# Minibinder mutations at the interface with a SnoaL-like protein

The target is a SnoaL-like domain-containing protein from *Zymoseptoria tritici*.

Target sequence: MILPTLLLTTFSIFLHSTLATPLPPAPPTTQCGPFSSPIEGLTQGGYRLAHAIDSNNATLLNQVFTDDTYYDSSALAPYGGVSKNKKEAIAAIQAAYENGGMRGVKMEHLVTNLLVLEMMSSSSARVLTSITWSHWDSAALDDIRKTFRFYYQCDDIWVCQNGGWSLKHSVVQNMGPGVEAPYQAQLLMGGK

Starting minibinder sequence: GDHFFEKWMIKPMLAGLASAIARAENSDDPDSEETKRERRKAQRQYKKLKKKLKKLEEEDAKE

Structure prediction before any mutation:
């Protein structure tokens, strides 16, 4: 098949283009992702996890969890639970979107504080992350009464693998009333 | 009328129950009695709440 020769030549030229072309991936164990500072990389890890969940992005979800991740959000029951590996964690997120009435609902995990408590090694860290978790009815984005909020904090272990920081272990603590929507709507309807 | 508060409580609960069902279905041991019991409990609760949400949406659509 002669077509591959021309295609390979075109691809080679494209791959050897300017400095804007892709850099080699960071080695998974010697430099954790593209960031030279562990604190910068861990902070971006927290943002990547929130973004991966909020966008239901399968590629990011596969990157941000270790295969053996343990994610315990049971403190937010019945809205949370325990995922014992990446397969469970991804399936839980996808199911919330597909089967949880997510038609017409938008989700946002706002990272409000992120504190690197300890660099346990050059490739592992304990991080305390504060989250405001909101759902919105996408049909009424201008109606604050149609929001749902949790305030919680994650005690996390991040490890360097897969070309970046990935979540290995997370235990969630409820930092607020748990379900804000009825309380918030009560305030909007005259504070009753 | 407007069933805003009831629907608002039910929707995130359905998401949590859908997640629980998915975790059980994707467990390393989906056939264990514990995992099957948890899945079936979540499925029953999910079905009940989904019916309630549908009823409330239908009632609100009349208005």
């Amino acid at each position: 098949m002669i077509l591959p020769t021309l295609l390979l030549t075109t691809f080679s030229i494209f791959l050897h283009s300017t400095l804007a072309t892709p850099l080699p991936p960071a080695p998974p164990t010697t430099q954790c992702g593209p960031f030279s500072s562990p604190i910068e990389g861990l902070t971006q890890g927290g943002y990547r996890l929130a973004h991966a969940i909020d966008s239901n992005n399968a590629t990011l979800l596969n990157q941000v969890f270790t295969d053996d991740t343990y994610y315990d959000s049971s403190a937010l029951a019945p809205y949370g639970g325990v995922s014992k590996n990446k397969k469970e964690a991804i399936a839980a997120i996808q199911a919330a979107y597909e089967n949880g009435g997510m038609r017409g609902v938008k989700m946002e995990h706002l990272v409000t504080n992120l504190l690197v408590l300890e660099m346990m090694s050059s490739s592992s860290a304990r991080v305390l992350t504060s989250i405001t978790w909101s759902h919105w009815d996408s049909a009424a984005l201008d109606d604050i009464r149609k929001t749902f909020r949790f305030y919680y904090q994650c005690d996390d272990i991040w490890v360097c693998q897969n070309g970046g920081w990935s979540l290995k272990h997370s235990v969630v603590q409820n930092m607020g009333p748990g379900v804000e929507a009825p309380y918030q709507a009560q305030l909007l309807m005259g504070g009753k | 009328g407007d069933h805003f508060f009831e629907k608002w409580m039910i929707k995130p609960m359905l998401a949590g129950l859908a997640s629980a069902i998915a975790r059980a279905e994707n467990s390393d041991d989906p056939d264990s009695e514990e995992t099957k019991r948890e899945r079936r409990k979540a499925q029953r609760q999910y079905k009940k709440l989904k019916k309630k949400l549908k009823k409330l949406e239908e009632e609100d659509a009349k208005e």

Every structure and binding outcome here comes from computation rather than measurement.

## Along the binder's first helix

Against the target, the Lys11Met/Pro12Ala/Ala22Ser mutant is predicted to perform worse than the starting design, which is retained. Binder Lys11 forms a salt bridge with target Asp137, whereas the uncharged methionine rests against target Gly101. Ala12 keeps proline's contacts with target Tyr79 and Phe148, and Ser22 adds a hydrogen bond to the backbone of target Ala91. The lost charge pair may contribute, although the mutations cannot be judged separately.

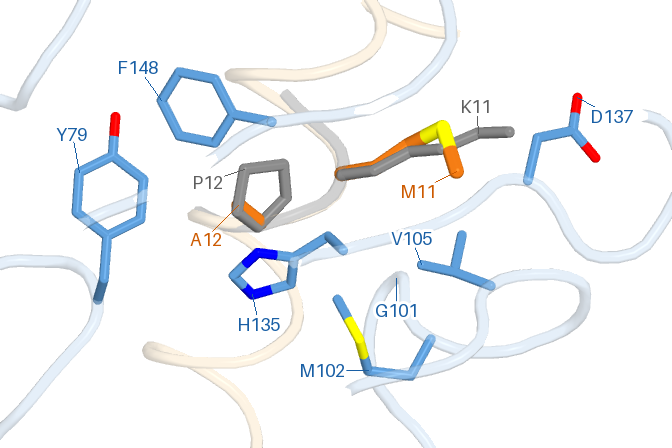
Pro12Ala and Lys11Met near target Tyr79, Gly101, Asp137 and Phe148, with old side chains in gray, new ones in orange and target residues in blue. Throughout, dashed lines are the polar contacts of just the one model drawn; the text counts only contacts that most of the models share.

Carrying Arg23Val/Asn26Asp, the modelled complex appears far less stable than the starting one, and both mutations are dropped. Binder Arg23 lies across target Gly81, Ser83, Glu88 and Ala92 and hydrogen bonds to Ser83, while Asn26 touches target Lys87 and Ala91. The mutant cannot be placed reliably, so its contacts are unknown. Valine plausibly lacks both the reach and the polar tip that this site uses.

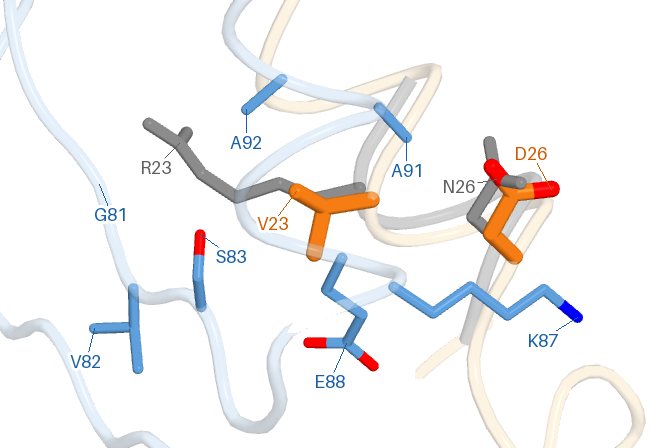
Arg23Val and Asn26Asp with target Ser83, Lys87, Glu88 and Ala91.

Met9Asp/Met13Glu is predicted to enhance affinity, and this mutant becomes the best design so far. Binder Met9 only grazes target Tyr79, and Asp9 has no consistent partner. Glu13 keeps methionine's contact with target Pro78 but loses Tyr79. Nearby, binder Pro12 gains Pro78 and loses Phe148, while Trp8 leaves target Lys146 and Thr147. These shifts do not clearly explain the gain.

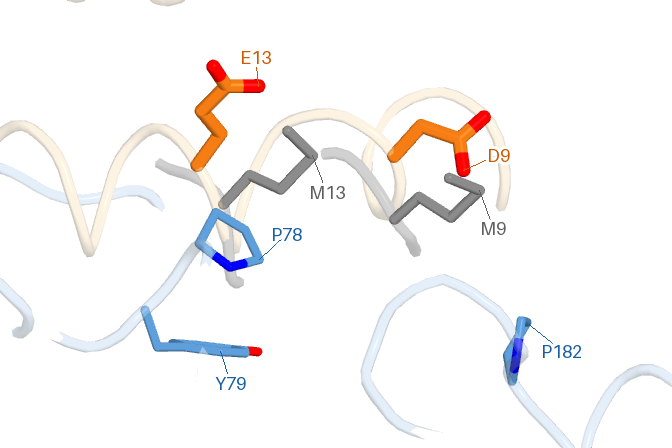
Met9Asp and Met13Glu near target Pro78 and Tyr79.

Trp8Leu/Arg23Asn is expected to make the design bind much worse, so the best design so far stands. Binder Trp8 covers target Met102, Val105, His135 and Phe148, and Arg23 spans the site around target Ser83. Both replacements are smaller, and no dependable binding arrangement emerges. Shortening two well-connected side chains together may remove too much of the interface.

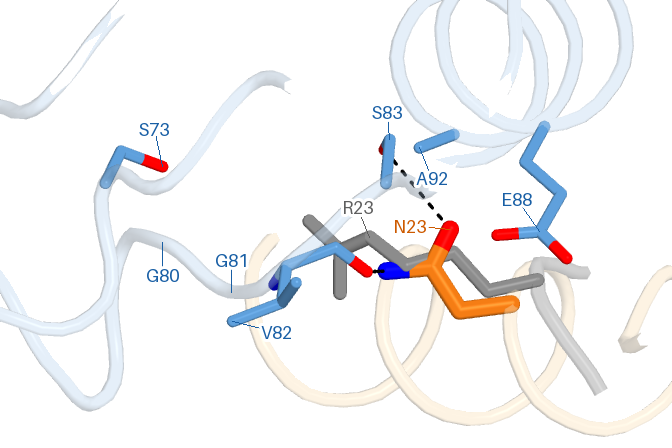
Arg23Asn with target Gly81, Ser83, Glu88 and Ala92.

## The target's Gly100 loop and neighbouring strands

With Lys11Arg/Leu14Asn/Ala15Lys, the model indicates a likely poorer binder than the best design so far, and the mutant is set aside. Arg11 and Asn14 hydrogen bond to the backbones of target Gly101 and Gly100, where their predecessors simply pack. Binder Ala15 sits among target Tyr79, Ala96 and Met102; lysine reaches further, to Trp133, and bonds to the Tyr79 backbone. Placing a charge in these largely nonpolar surroundings may cost more than the new bonds return.

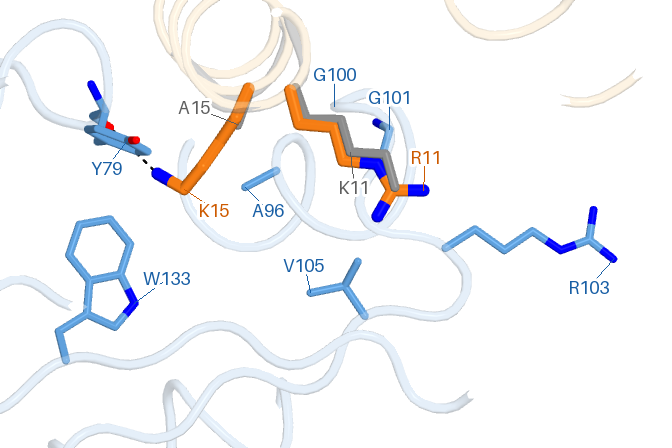
Ala15Lys and Lys11Arg near target Tyr79, Ala96, Gly101 and Trp133.

The Phe5Leu/Leu14Gln mutant's computed affinity probably sinks below that of the best design so far, and neither mutation is kept. Binder Phe5 contacts target Phe148, Ala185 and Met189, but leucine touches only Gln184 and Ala185. Gln14 shifts from target Gly100 to Gly101, and binder Phe4 trades target Asp137 for Arg145. Reduced hydrophobic packing at either mutated position could be responsible.

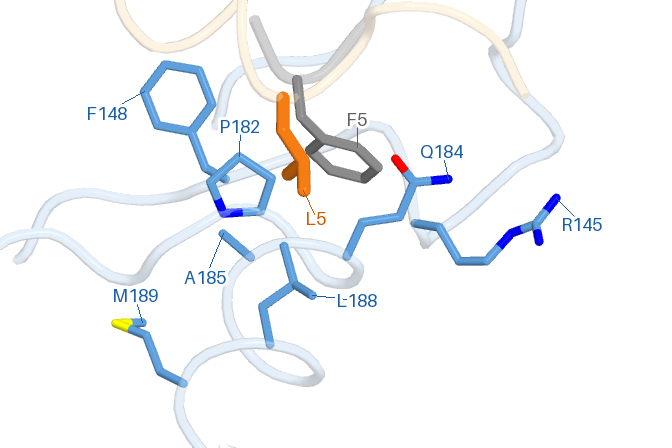
Phe5Leu near target Phe148, Gln184, Ala185 and Met189.

The Phe4Trp/Pro12Leu/Met13Gln combination, reached by applying Phe4Trp/Pro12Leu/Glu13Gln to the best design so far, is predicted to perform better and takes its place. Trp4 retains phenylalanine's contacts with target Asp137, Lys146 and Phe148, adds Thr147, and hydrogen bonds to Asp137, which its indole NH makes possible. Where proline touches target Pro78 and Tyr79, Leu12 fits among Tyr79, His135, Phe148 and Phe150. Leucine suits this aromatic cluster and also restores a backbone NH to the helix. Gln13 adds Tyr79 to its Pro78 contact, and binder Asp9 now hydrogen bonds to Tyr79. Any of these changes may contribute.

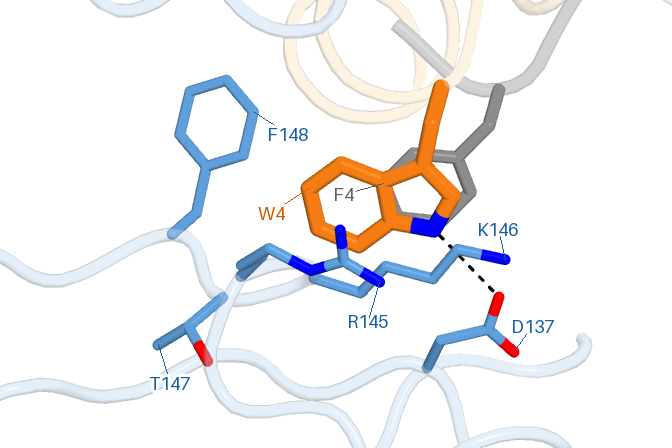
Phe4Trp with target Asp137, Lys146, Thr147 and Phe148.

## Around target Tyr79 and Ser83

With Glu6Asp/Asp9Glu/Leu14Tyr, the predicted complex appears less stable than that of the best design so far, which is retained. Binder position 6 has no lasting contact in either form. Glu9 still touches target Phe148 but loses aspartate's hydrogen bond to Tyr79, perhaps because the longer chain misplaces the carboxylate. Tyr14 extends from target Gly100 to Gly101 without evident compensation.

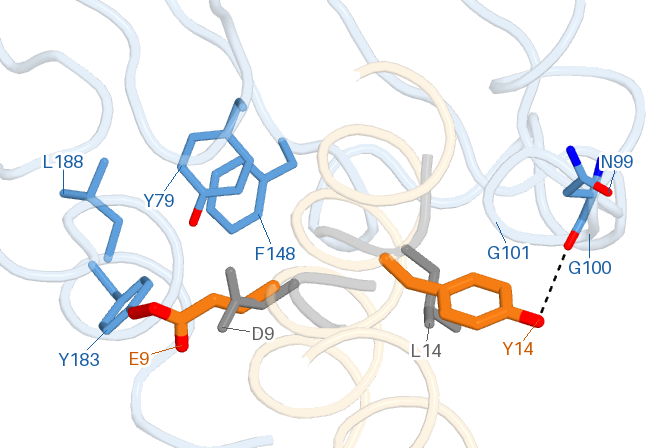
Asp9Glu and Leu14Tyr near target Tyr79, Gly100, Gly101 and Phe148.

Asp9Val/Leu12Phe/Ser27Ala is computed to reduce affinity and is not carried forward. Val9 gives up target Tyr79 and Phe148 for Tyr183. Phe12 leaves leucine's aromatic cluster for target Met102, Trp133 and Val179, and binder Trp4 loses its bond to target Asp137. Position 27 scarcely meets target Glu88 either way. The larger ring at position 12 may displace this end of the helix.

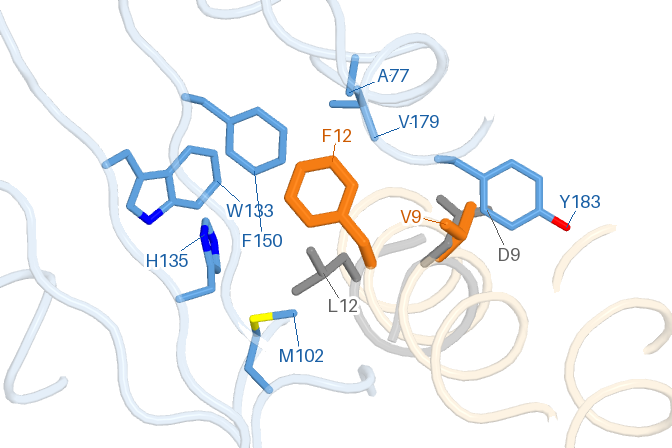
Leu12Phe and Asp9Val near target Met102, Trp133, Val179 and Tyr183.

In the predictions, Leu12Asn/Arg23Gln makes the design bind much worse, and both mutations are discarded. Asn12 hydrogen bonds to target His135 and keeps Tyr79 and Phe148, but loses Phe150. Gln23 preserves arginine's bond to the target Val82 backbone and adds one to Ser83, yet no longer lies against Gly81 or Glu88. The added polar bonds apparently cannot replace the surface covered by the original side chains.

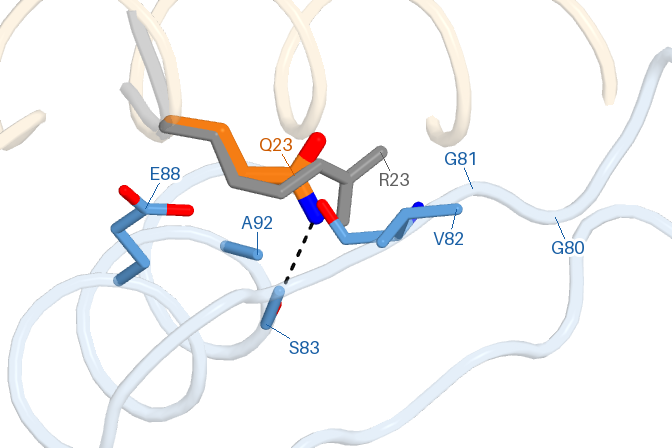
Arg23Gln with target Gly81, Val82, Ser83 and Glu88.

Asp2Gln/Leu14Val gives a binder modelled as likely on par with the best design so far, which stays in place. Binder position 2 has no regular partner before or after, and Val14 rests on target Gly100 just as leucine does. A smaller aliphatic side chain seems sufficient against this glycine.

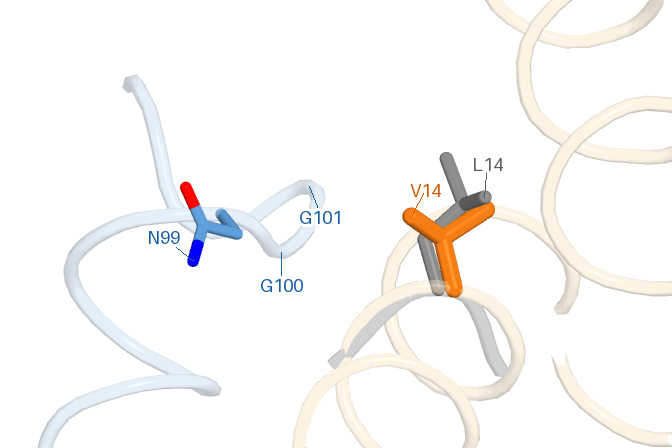
Leu14Val beside target Asn99, Gly100 and Gly101.

The Arg23His/Glu57Arg mutant's predicted affinity probably falls far below that of the best design so far, and it is dropped. His23 touches target Val82, Ser83 and Ala92 and hydrogen bonds to Ser83, but loses Gly81, Glu88 and the bond to the Val82 backbone. Position 57, in the binder's second helix, stays off the interface. This points to position 23, where arginine's length and positive charge probably suit the site beside Glu88, although an indirect effect of Arg57 remains possible.

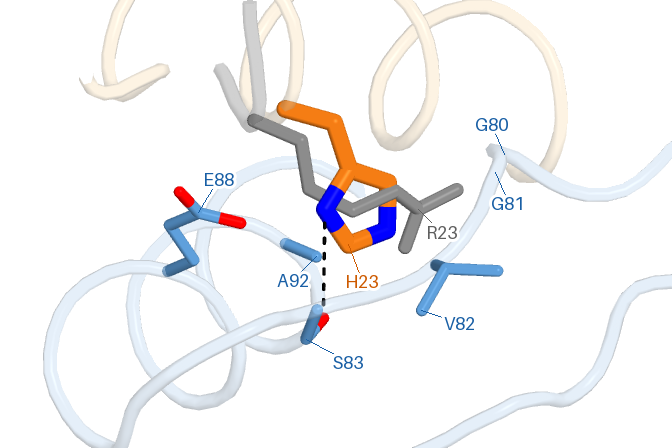
Arg23His with target Val82, Ser83, Glu88 and Ala92.

## The binder's aromatic cluster and the target helix

Against the target, the Phe5Tyr/Ser19Gly mutant is expected to perform on par with the best design so far and is not adopted. Tyr5 keeps the ring contact with target Phe148, adds Gln184 and Leu188, and hydrogen bonds to the Arg145 backbone. Gly19 loses serine's bond to the backbone of target Ala92 and only brushes Ala92 and Ala95. The mutations may each be neutral or may offset one another.

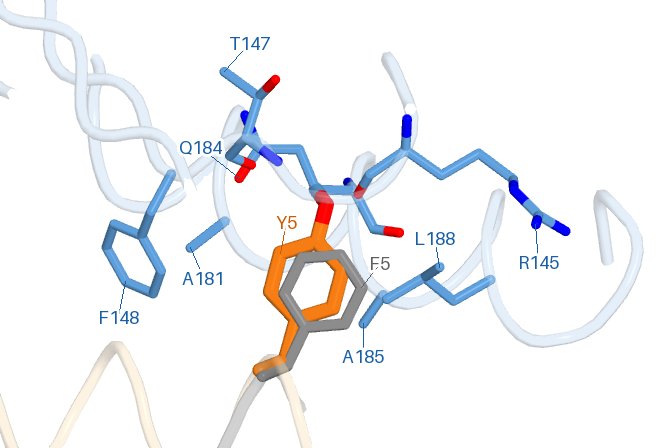
Phe5Tyr near target Arg145, Phe148, Gln184 and Leu188.

Carrying Trp4Asn/Phe5Leu/Ser27Glu, the computed complex appears far less stable, leaving the best design so far unchanged. Asn4 loses tryptophan's bond to target Asp137 and nearly all its packing, keeping a marginal contact with Lys146. Leu5 still reaches target Phe148. Glu27 forms a salt bridge with target Lys84 but also approaches the like-charged Glu88. Loss of the indole is a plausible cause, perhaps compounded by that repulsion.

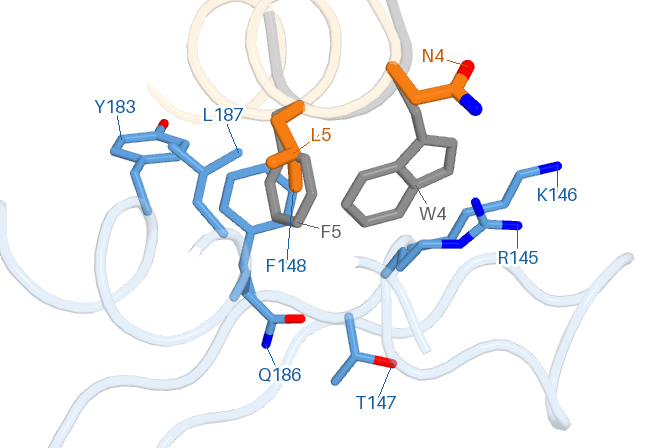
Phe5Leu and Trp4Asn near target Lys146, Thr147 and Phe148.

Leu12Tyr/Leu14Gln/Asn26Asp is predicted to be strongly affinity-reducing and is set aside. Tyr12 keeps target Tyr79 and Phe150 and gains Trp133, but loses His135 and Phe148. Gln14 largely withdraws from target Gly100, while Asp26 preserves asparagine's contacts with target Lys87 and Ala91. As with phenylalanine, a ring at position 12 may fit less well than leucine.

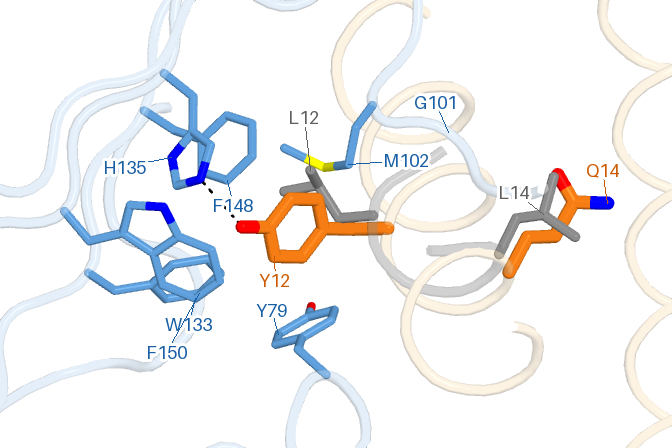
Leu12Tyr and Leu14Gln near target Tyr79, Gly101, Trp133 and Phe150.

Trp4Tyr/Ser19Tyr is modelled as making the design bind much worse, and neither mutation is kept. Tyr4 still hydrogen bonds to target Asp137 but loses Thr147 and Phe148. Tyr19 exchanges serine's bond to target Ala92 for one to Ser83 and lies against Gly81, which binder Arg23 no longer touches. Both thinner packing at position 4 and crowding of the arginine could matter.

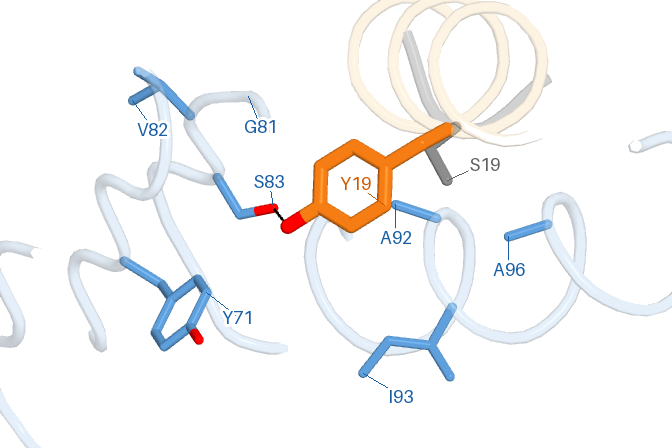
Ser19Tyr near target Gly81, Ser83 and Ala92.

Trp8His/Ala15Phe/Ala22Val yields what is predicted to be a far poorer binder, so the best design so far stands. His8 keeps target Val105 and Phe148, trading Asp137 for a hydrogen bond to His135. Phe15 reaches beyond target Ala96 and Met102 to Met107 and Trp133, and Val22 adds target Ala95 to its Ala91 contact. Meanwhile, binder Lys11 loses its bond to the target Arg103 backbone, and Arg23 its packing on target Ser83. Enlarging both alanines may prevent the helix from seating closely.

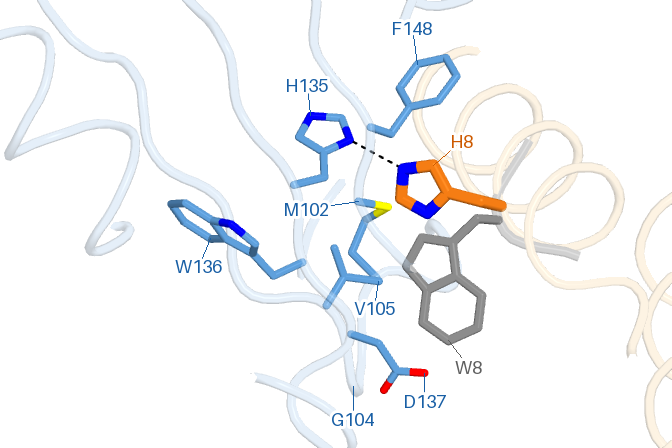
Trp8His with target Val105, His135, Asp137 and Phe148.

The Trp8Met/Ser19Gly mutant's computed affinity probably stays level with that of the best design so far, which is retained. Met8 keeps target Val105 and Phe148 but not Asp137, and Gly19 again gives up the bond to target Ala92. Binder Lys11 also loses its bond to target Arg103. Neither of these bonds seems essential, and a flexible hydrophobic chain appears able to stand in for Trp8.

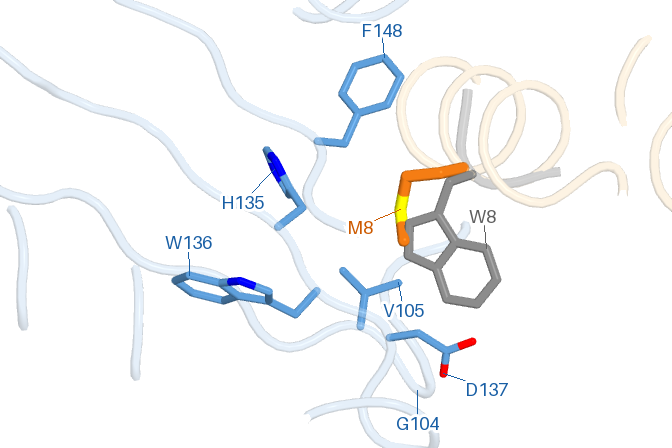
Trp8Met with target Val105, Asp137 and Phe148.

## What the target asks of a binder

The best design overall differs from the start by Phe4Trp/Met9Asp/Pro12Leu/Met13Gln. It is predicted to bind far better, through a confidently modelled interface.

Final sequence: GDHWFEKWDIKLQLAGLASAIARAENSDDPDSEETKRERRKAQRQYKKLKKKLKKLEEEDAKE

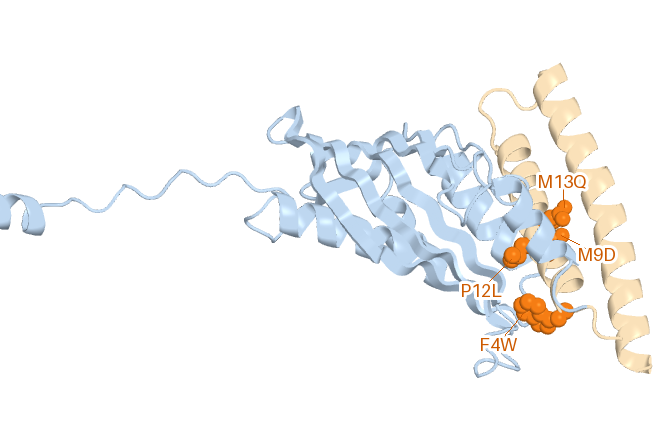
The final complex, with the target in pale blue, the binder in pale orange and side chains that differ from the start as orange spheres.

The binder's first helix carries nearly the whole interface, assisted by Tyr46 of the second helix, which hydrogen bonds to the backbone of target Asn99. Because mutations come in groups, preferences at single positions are inferences.

At the N-terminal end, the predictions favor hydrophobic packing around target Phe148. This means tryptophan at binder position 4, also bonded to target Asp137, an aromatic ring at 5, tryptophan or methionine at 8, and leucine at 12. Binder Asp9 and Gln13 provide a polar rim against target Tyr79, with Lys11 beside the target's Gly101 loop.

Further along, they favor an aliphatic residue at 14 and small residues facing the target helix: alanine at 15 and 22, and serine or glycine at 19. Arginine is preferred at 23, spanning target Gly81, Ser83, Glu88 and Ala92; every mutant that replaces it is predicted to bind far worse.

The predictions weigh against shortening Arg23, shrinking Trp4, placing aromatic or polar residues at 12 or 14, and adding bulk at 15, 19 or 22. They also discourage trading well-fitted packing for an extra hydrogen bond.